Student: The target is the polymer-forming cytoskeletal protein of Agathobacter rectalis: MAHKEKNNRQERGFLRITINGKTITCSGINIVISNGKVIVDGKTIQECNSGDIKVTIEGDVNKIDCGGSVEVHGNSGSIDCGGSCEVSGDVKGDIDAGGSETCGNVSGDIDAGGSVRCRR

The starting binder is: SNNEVSASEVELGIELLEILEGLPPEEAVAEANRILDASSVFSPVMRSYIRDAAQDALETGDPEIYRNDIEKLRNFKARVERNQ

Structure prediction before any mutation:
């Protein structure tokens, strides 16, 4: 019998990711954008510019690690970004943003360099 | 491969997942493979999504797998349609 814990189960995501005007569709939930690469669930799916990065994610995600700014249209888990962070839904995890942060409910801790706005 | 998935392709994916949800798990995996192997309409990302959903439902025995995956696709379809 396969052993999976529900609290630790992998969720499946169907995402549209826009990075500086370029859009890709992928399946995954854990996103890292680093060193000019878009990495989803440990696989490099796209290369991107190394300049200032703004990432828009349409869908629900588990984790985001990005050197730039992040906008999520959906719910998210933990977010670690260098710039500002905006999540239209709820965040189930921690937020660590270099700039401002806006979101719905947050279950974890928020560490933002700028303003914090949550719907509670 | 193609980086865009149309709303109509997403709707076909939802319909397939709904068929699979109505089957015993072992039959759902087999049926998913049969339909996907016979069809040219699904992008690689949608094929992976559907196969993985059926496999997870079989391995976990959790019927909410299909409902969650269908919900993700419905939300995706709605977002794509708003941006048109």
């Amino acid at each position: 019998m396969a052993h999976k814990e529900k609290n630790n189960r992998q969720e499946r995501g169907f995402l549209r990711i826009t990075i500086n005007g370029k859009t890709i569709t992928c399946s995954g939930i854990n996103i890292v954008i680093s060193n000019g690469k878009v990495i989803v669930d440990g696989k490099t799916i796209q290369e991107c510019n190394s300049g200032d990065i703004k990432v828009t994610i349409e869908g629900d995600v588990n984790k985001i690690d990005c050197g730039g700014s992040v906008e999520v249209h959906g719910n998210s888990g933990s977010i670690d970004c260098g710039g500002s962070c905006e999540v239209s839904g709820d965040v189930k995890g921690d937020i660590d943003a270099g700039g401002s942060e806006t979101c719905g409910n947050v279950s974890g801790d928020i560490d933002a360099g700028g303003s914090v706005r949550c719907r509670r | 491969s193609n980086n865009e998935v149309s709303a109509s392709e997403v709707e076909l994916g939802i319909e397939l997942l709904e068929i699979l949800e109505g089957l015993p798990p072992e039959e759902a995996v087999a049926e998913a493979n049969r339909i996907l192997d016979a069809s040219s309409v699904f992008s690689p990302v949608m094929r992976s999504y559907i196969r993985d959903a059926a496999q997870d439902a079989l391995e976990t025995g959790d019927p909410e797998i299909y409902r969650n995956d269908i919900e993700k696709l419905r939300n995706f379809k709605a977002r794509v349609e708003r941006n048109q």

Tutor: All structures here are modeled, so every effect on binding is a prediction, not a measurement.

Student: What does isoleucine in place of the binder's Lys72 do?

Tutor: The variant comes out far ahead in the prediction. Lys72, on helix 4, forms a salt bridge with the target's Asp60; isoleucine instead packs against target Arg12, Gly13 and Phe14. Nonpolar contact there seems worth more than the charge pair. This becomes the parent sequence.

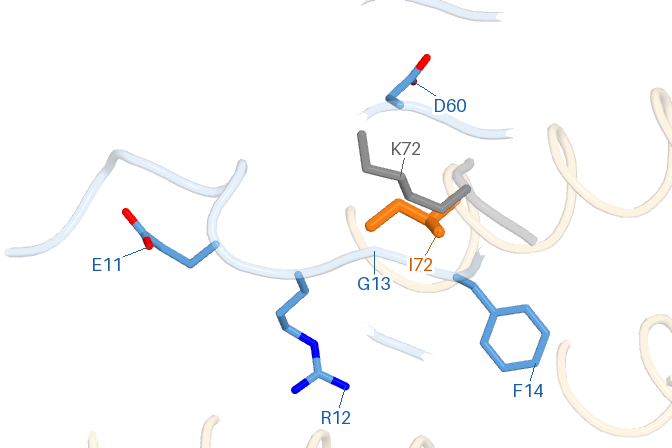
Isoleucine in place of Lys72, with the old side chain gray, the new one orange, and target Arg12, Gly13, Phe14 and Asp60 blue. In every panel, a dashed line is a polar contact in that particular model; the text counts only contacts that most of the models share.

Student: And alanine in place of both Tyr49 and Glu64, with methionine in place of Asn75?

Tutor: The predicted effect is negative. Tyr49, on helix 3, lies against the target's Arg12, Phe14 and Ser27, whereas alanine only grazes the latter two. Position 64 stays off the target, and Met75 just brushes its Asp60. Losing the ring is a likely cause, though untested alone.

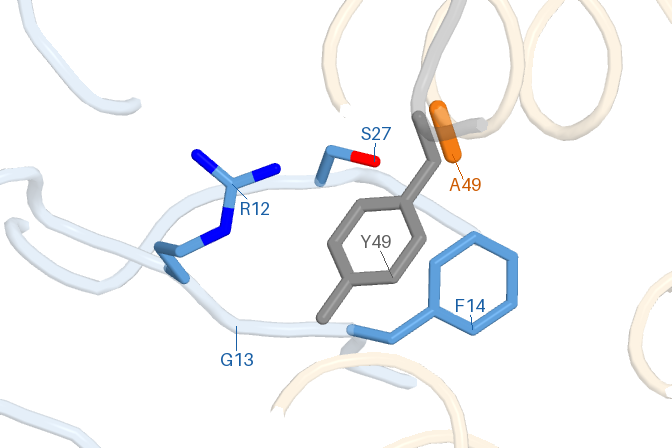
Alanine in place of Tyr49, with target Arg12, Phe14 and Ser27.

Student: How about threonine in place of Val45, serine in place of Ile65 and methionine in place of Phe76?

Tutor: The calculation disfavors them. Thr45 adds a hydrogen bond to the backbone of target Thr25, and position 65 has no stable contact. Met76 still reaches target Phe14, Leu15 and Arg16 but trades Thr25 for Glu58. A flexible chain may fill that site less well than a ring.

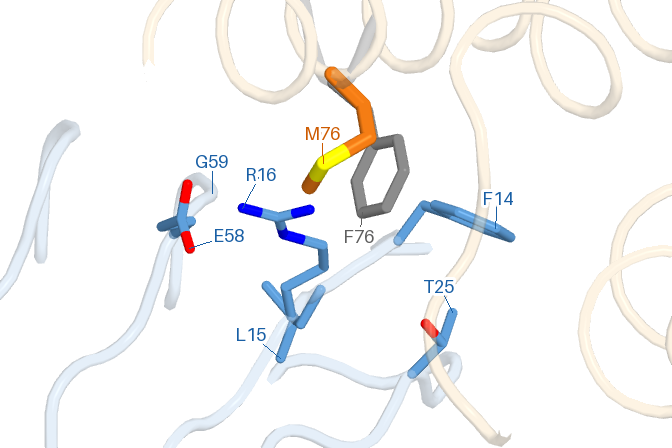
Methionine in place of Phe76, with target Phe14, Leu15, Arg16, Thr25 and Glu58.

Student: What about leucine in place of Asn2 and tyrosine in place of Arg79?

Tutor: This variant is more likely to bind, by the model. Arg79, on helix 4, forms a salt bridge with the target's Asp60. Tyrosine hydrogen-bonds to it instead and lies across target Glu58, Gly59, Asp60, His73 and Gly74, where the glycines plausibly leave room for a flat ring. Position 2 hardly meets the target either way, so tyrosine is the likelier contributor. Both mutations enter the parent sequence.

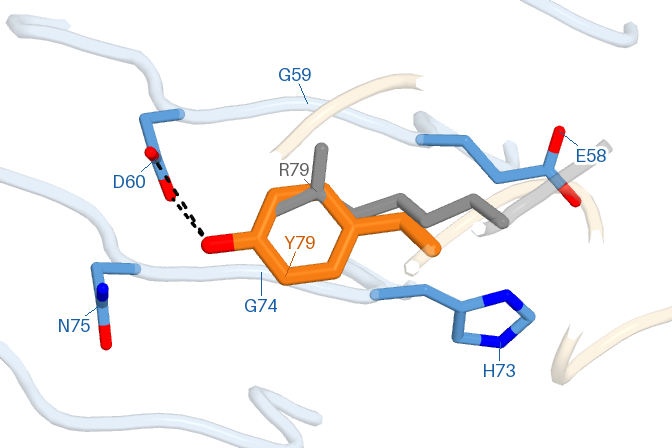
Tyrosine in place of Arg79, with target Glu58, Gly59, Asp60, His73 and Gly74.

Student: Suppose we have serine in place of Asn75, tryptophan in place of Phe76 and phenylalanine in place of Tyr79.

Tutor: The predicted effect is strongly negative, and no reliable binding arrangement emerges. In the parent, binder Asn75 and Tyr79 both hydrogen-bond to target Asp60. Serine is shorter, phenylalanine lacks the hydroxyl, and tryptophan could crowd the site by target Phe14, but these explanations remain guesses.

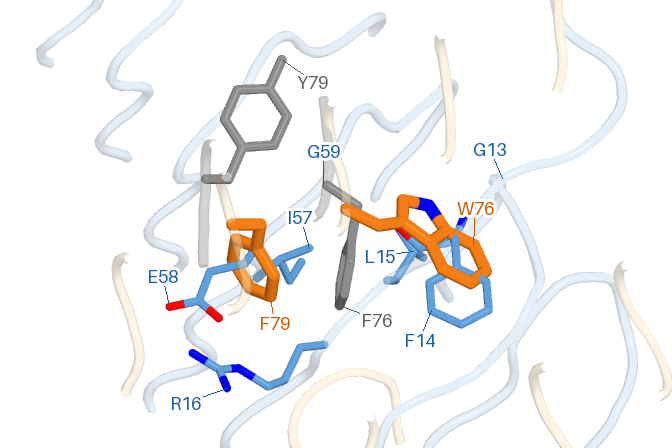
Phenylalanine in place of Tyr79 and tryptophan in place of Phe76, laid onto the parent's pose, with target Phe14, Leu15, Arg16 and Glu58.

Student: What happens with arginine in place of Glu71?

Tutor: The prediction is essentially unchanged. Neither side chain holds a contact with the target, which probably explains why this helix 4 position tolerates a charge reversal. The parent stays.

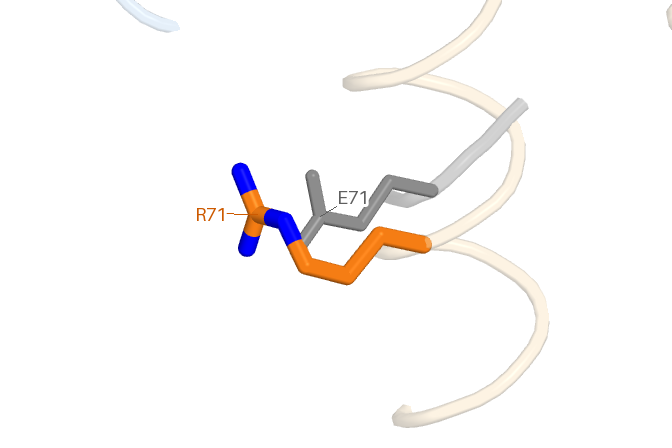
Arginine in place of Glu71, with no target residue close enough to draw.

Student: And leucine in place of Asn3, phenylalanine in place of Met46 and glutamine in place of Thr60?

Tutor: That variant comes out behind in the prediction. Leu3 adds packing on target Ile24 and backbone pairing with Thr25, Phe46 meets target Phe14 as methionine does, and Gln60 loses a faint touch on target Lys6. These contacts don't explain the decline.

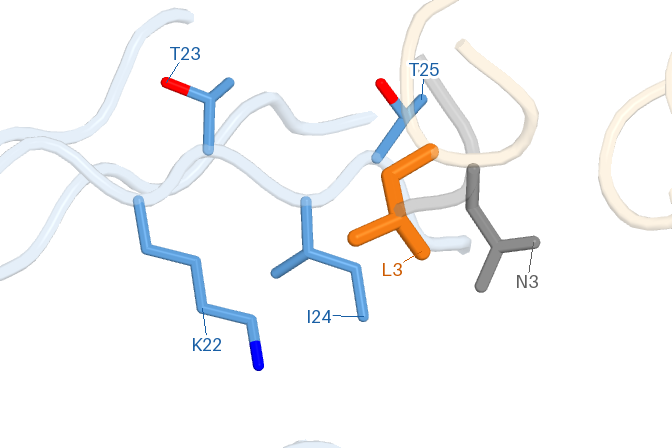
Leucine in place of Asn3, with target Ile24 and Thr25.

Student: How do asparagine in place of Asp69 and valine in place of Ile72 fare?

Tutor: By the model, binding becomes much less likely. Asp69, on helix 4, forms a salt bridge with the target's Arg12, which neutral asparagine reduces to a hydrogen bond. Valine still touches target Gly13 and also reaches Phe14. I suspect the lost charge, though the smaller side chain at 72 may share the blame.

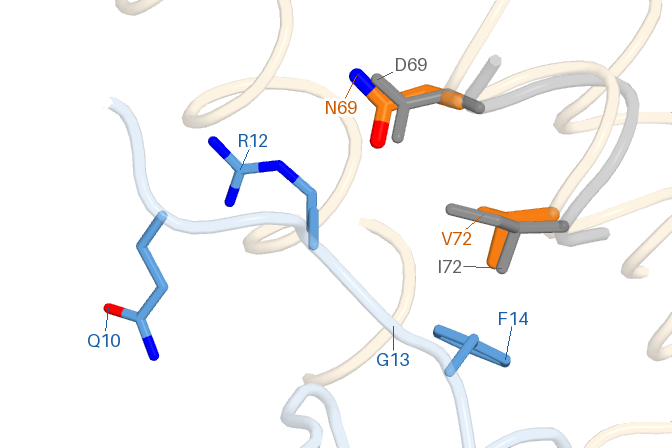
Valine in place of Ile72 and asparagine in place of Asp69, with target Arg12, Gly13 and Phe14.

Student: What of glutamine in place of Glu4, glutamate in place of Ile72 and methionine in place of Leu73?

Tutor: They are heavily disfavored by the calculation. Glu72 leaves isoleucine's contact with target Gly13 and puts a negative charge beside target Asp60, so repulsion is a reasonable inference. Met73 keeps the contact with target Phe14, and position 4 remains marginal.

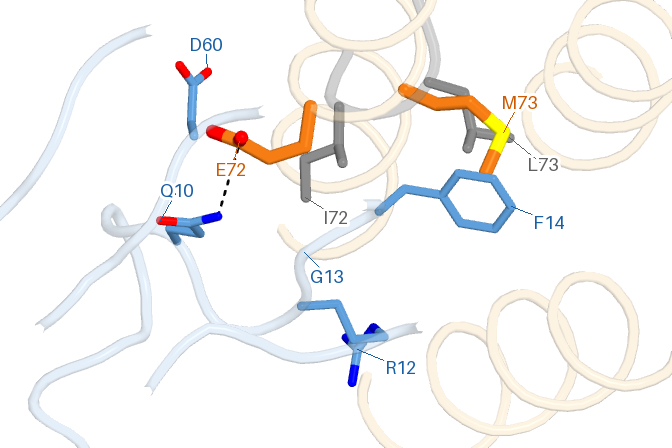
Glutamate in place of Ile72 and methionine in place of Leu73, with target Gly13, Phe14 and Asp60.

Student: And valine in place of Leu2, methionine in place of Tyr49 and glutamine in place of Leu73?

Tutor: This variant falls far behind in the prediction. Position 2 stays peripheral. Met49 keeps tyrosine's contacts with target Arg12 and Phe14 and adds Gly13 and Ser27, but has no ring. Gln73 sets a polar amide against target Phe14, where leucine offers hydrocarbon. Either could be costly.

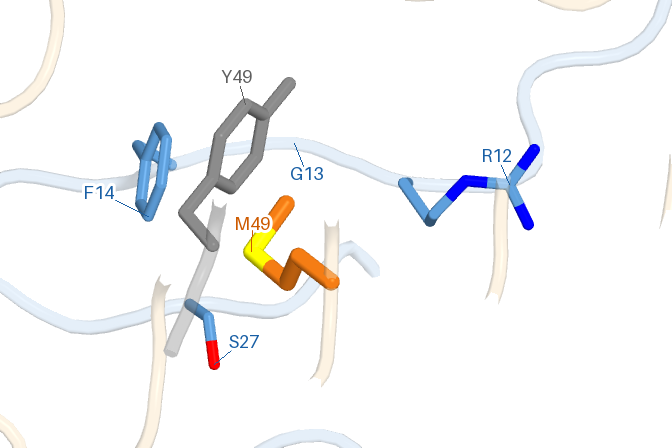
Methionine in place of Tyr49, with target Arg12, Gly13, Phe14 and Ser27.

Student: What about leucine in place of Met46 with methionine in place of Phe76?

Tutor: The predicted effect is sharply negative, with no convincing placement of the binder. Both original residues press on the target's Phe14, from helices 3 and 4. Methionine at 76 has now appeared in two weaker variants, which suggests the ring matters, though neither isolates it.

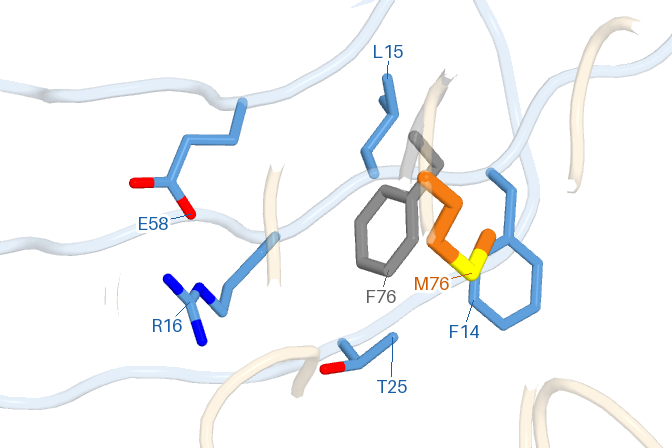
Methionine in place of Phe76, laid onto the parent's pose, with target Phe14, Leu15 and Arg16.

Student: Consider leucine in place of Val5, valine in place of Ile65 and phenylalanine in place of Tyr79.

Tutor: The model makes this variant much less likely to bind. Positions 5 and 65 keep their contacts. Phe79 still lies on target Glu58, His73 and Gly74, but loses Gly59 and Asp60, hydrogen bond included. That points to tyrosine's hydroxyl, without proving it.

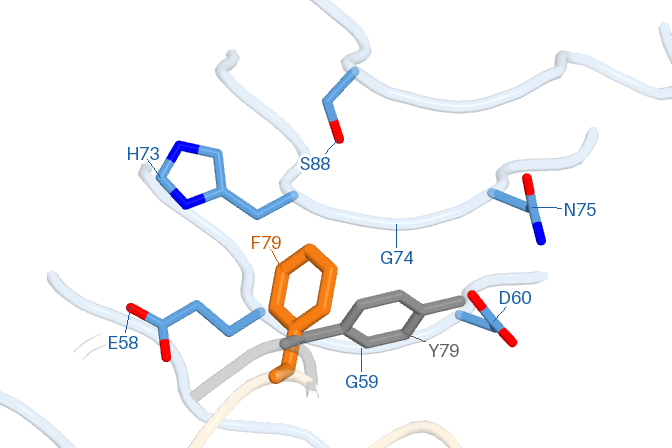
Phenylalanine in place of Tyr79, with target Glu58, Gly59, Asp60, His73 and Gly74.

Student: And asparagine in place of Tyr79 alone?

Tutor: It is strongly disfavored by the calculation. Asparagine hydrogen-bonds to the backbone of target His73 but gives up the ring's packing and the bond to target Asp60, which binder Asn75 also releases. This single mutation shows that the prediction depends heavily on position 79.

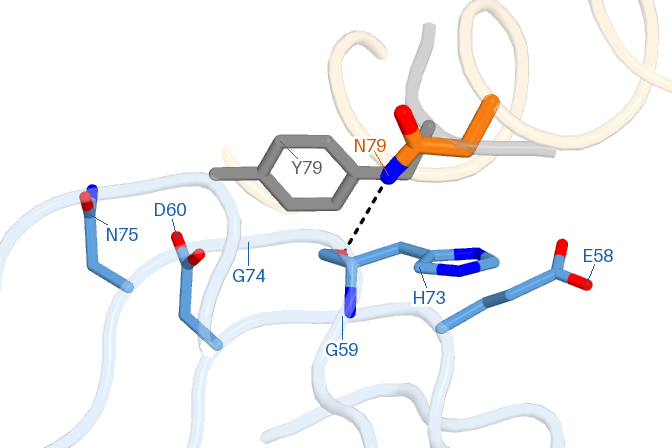
Asparagine in place of Tyr79, with target Asp60, His73 and Gly74.

Student: What do glutamate in place of Leu2 and isoleucine in place of Leu73 do?

Tutor: The variant comes out about level, so the parent stays. Glu2 loses only a glancing contact with target Thr23, and Ile73 meets target Phe14 as leucine does. Binder Asn75 loses its bond to target Asp60, so that bond seems dispensable.

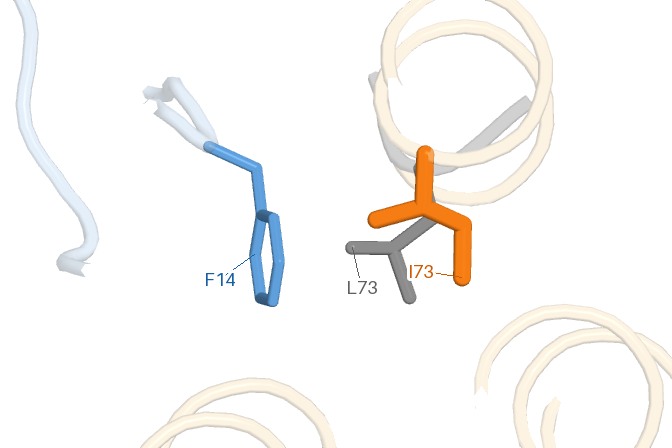
Isoleucine in place of Leu73, with target Phe14.

Student: How about glutamate in place of Val5, arginine in place of Ser8 and valine in place of Ala53?

Tutor: The predicted effect is positive. Val53, on helix 3, packs against target Arg12, which alanine scarcely reaches. Glu5 gives up valine's contacts with target Phe14 and Thr25, and position 8 stays off the target. The binder also shifts, and its Asn3 and Ser6 gain hydrogen bonds to target Arg16. No one mutation can take the credit, and all three join the parent sequence.

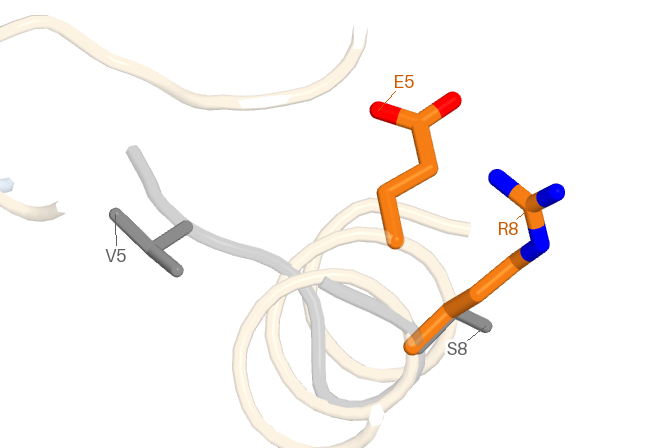
Glutamate in place of Val5 and arginine in place of Ser8, with the old binder laid onto the new pose and no target residue close enough to draw.

Student: And glutamine in place of Tyr49 with tyrosine in place of Asn68?

Tutor: The calculation strongly disfavors the pair and yields no trustworthy pose. Asn68 has no lasting target contact in the parent, while Tyr49 rests on target Arg12 and Phe14. Losing that ring is again my suspect, though added bulk at 68 could interfere.

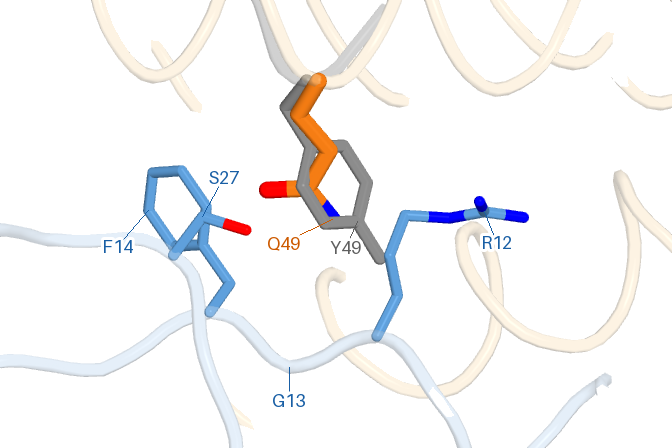
Glutamine in place of Tyr49, laid onto the parent's pose, with target Arg12 and Phe14.

Student: What about glutamate in place of Val53, tryptophan in place of Glu64 and serine in place of Tyr79?

Tutor: This variant lands far behind in the prediction. Glu53 gains a salt bridge with target Arg12, but binder Asp69 loses its own, and Trp64 stays off the target. Ser79 hydrogen-bonds to the backbone of target Gly59 and His73, yet loses the ring's broad coverage and the bond to Asp60, echoing asparagine there.

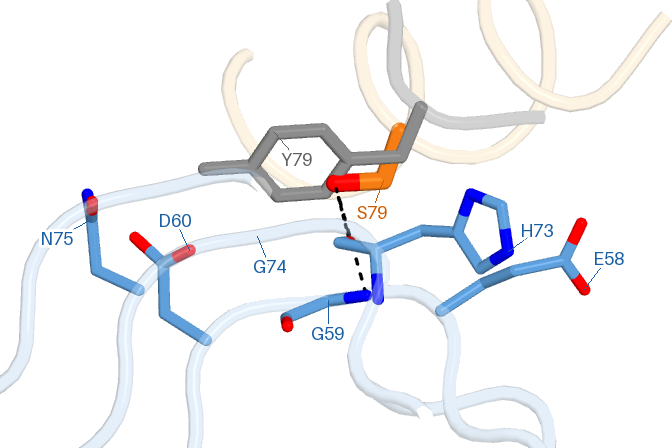
Serine in place of Tyr79, with target Glu58, Gly59, Asp60, His73 and Gly74.

Student: Which design is best overall?

Tutor: The parent carrying Leu2, Glu5, Arg8, Val53, Ile72 and Tyr79, which has a confidently modeled interface and is predicted to be far more likely to bind than the start: SLNEESAREVELGIELLEILEGLPPEEAVAEANRILDASSVFSPVMRSYIRDVAQDALETGDPEIYRNDIEILRNFKAYVERNQ

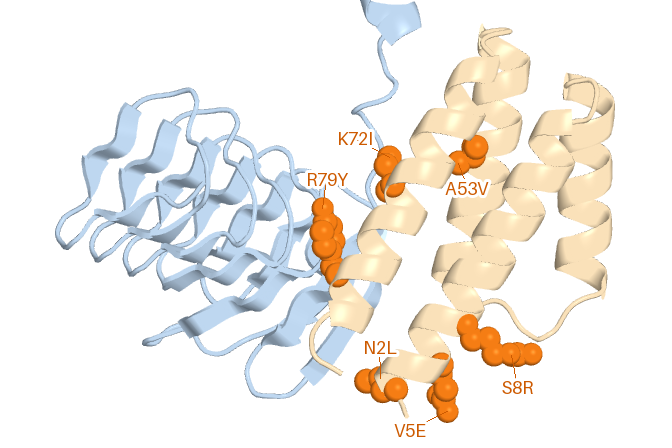
The final complex, with the target pale blue, the binder pale orange and side chains that differ from the start as orange spheres.

Student: So what does this target want from a binder?

Tutor: The predictions favor a largely nonpolar face on helices 3 and 4. Binder Val45, Met46, Tyr49, Leu73 and Phe76 surround the target's Phe14, preferably with rings at 49 and 76 and leucine or isoleucine at 73. Target Arg12 is met by the acids Asp56 and Asp69, with packing from Tyr49 and Val53. The clearest preferences, each backed by a single mutation, are isoleucine at 72, beside target Gly13, and tyrosine at 79, covering target Gly59, His73 and Gly74 and hydrogen-bonding to Asp60. Positions 2 and 71 appear tolerant.

The predictions argue against a charge at 72 and a small polar residue at 79. Less directly, since mutations came together, they also argue against dropping the hydroxyl at 79, neutralizing Asp69, putting a polar side chain at 73, or giving up the rings at 49 and 76.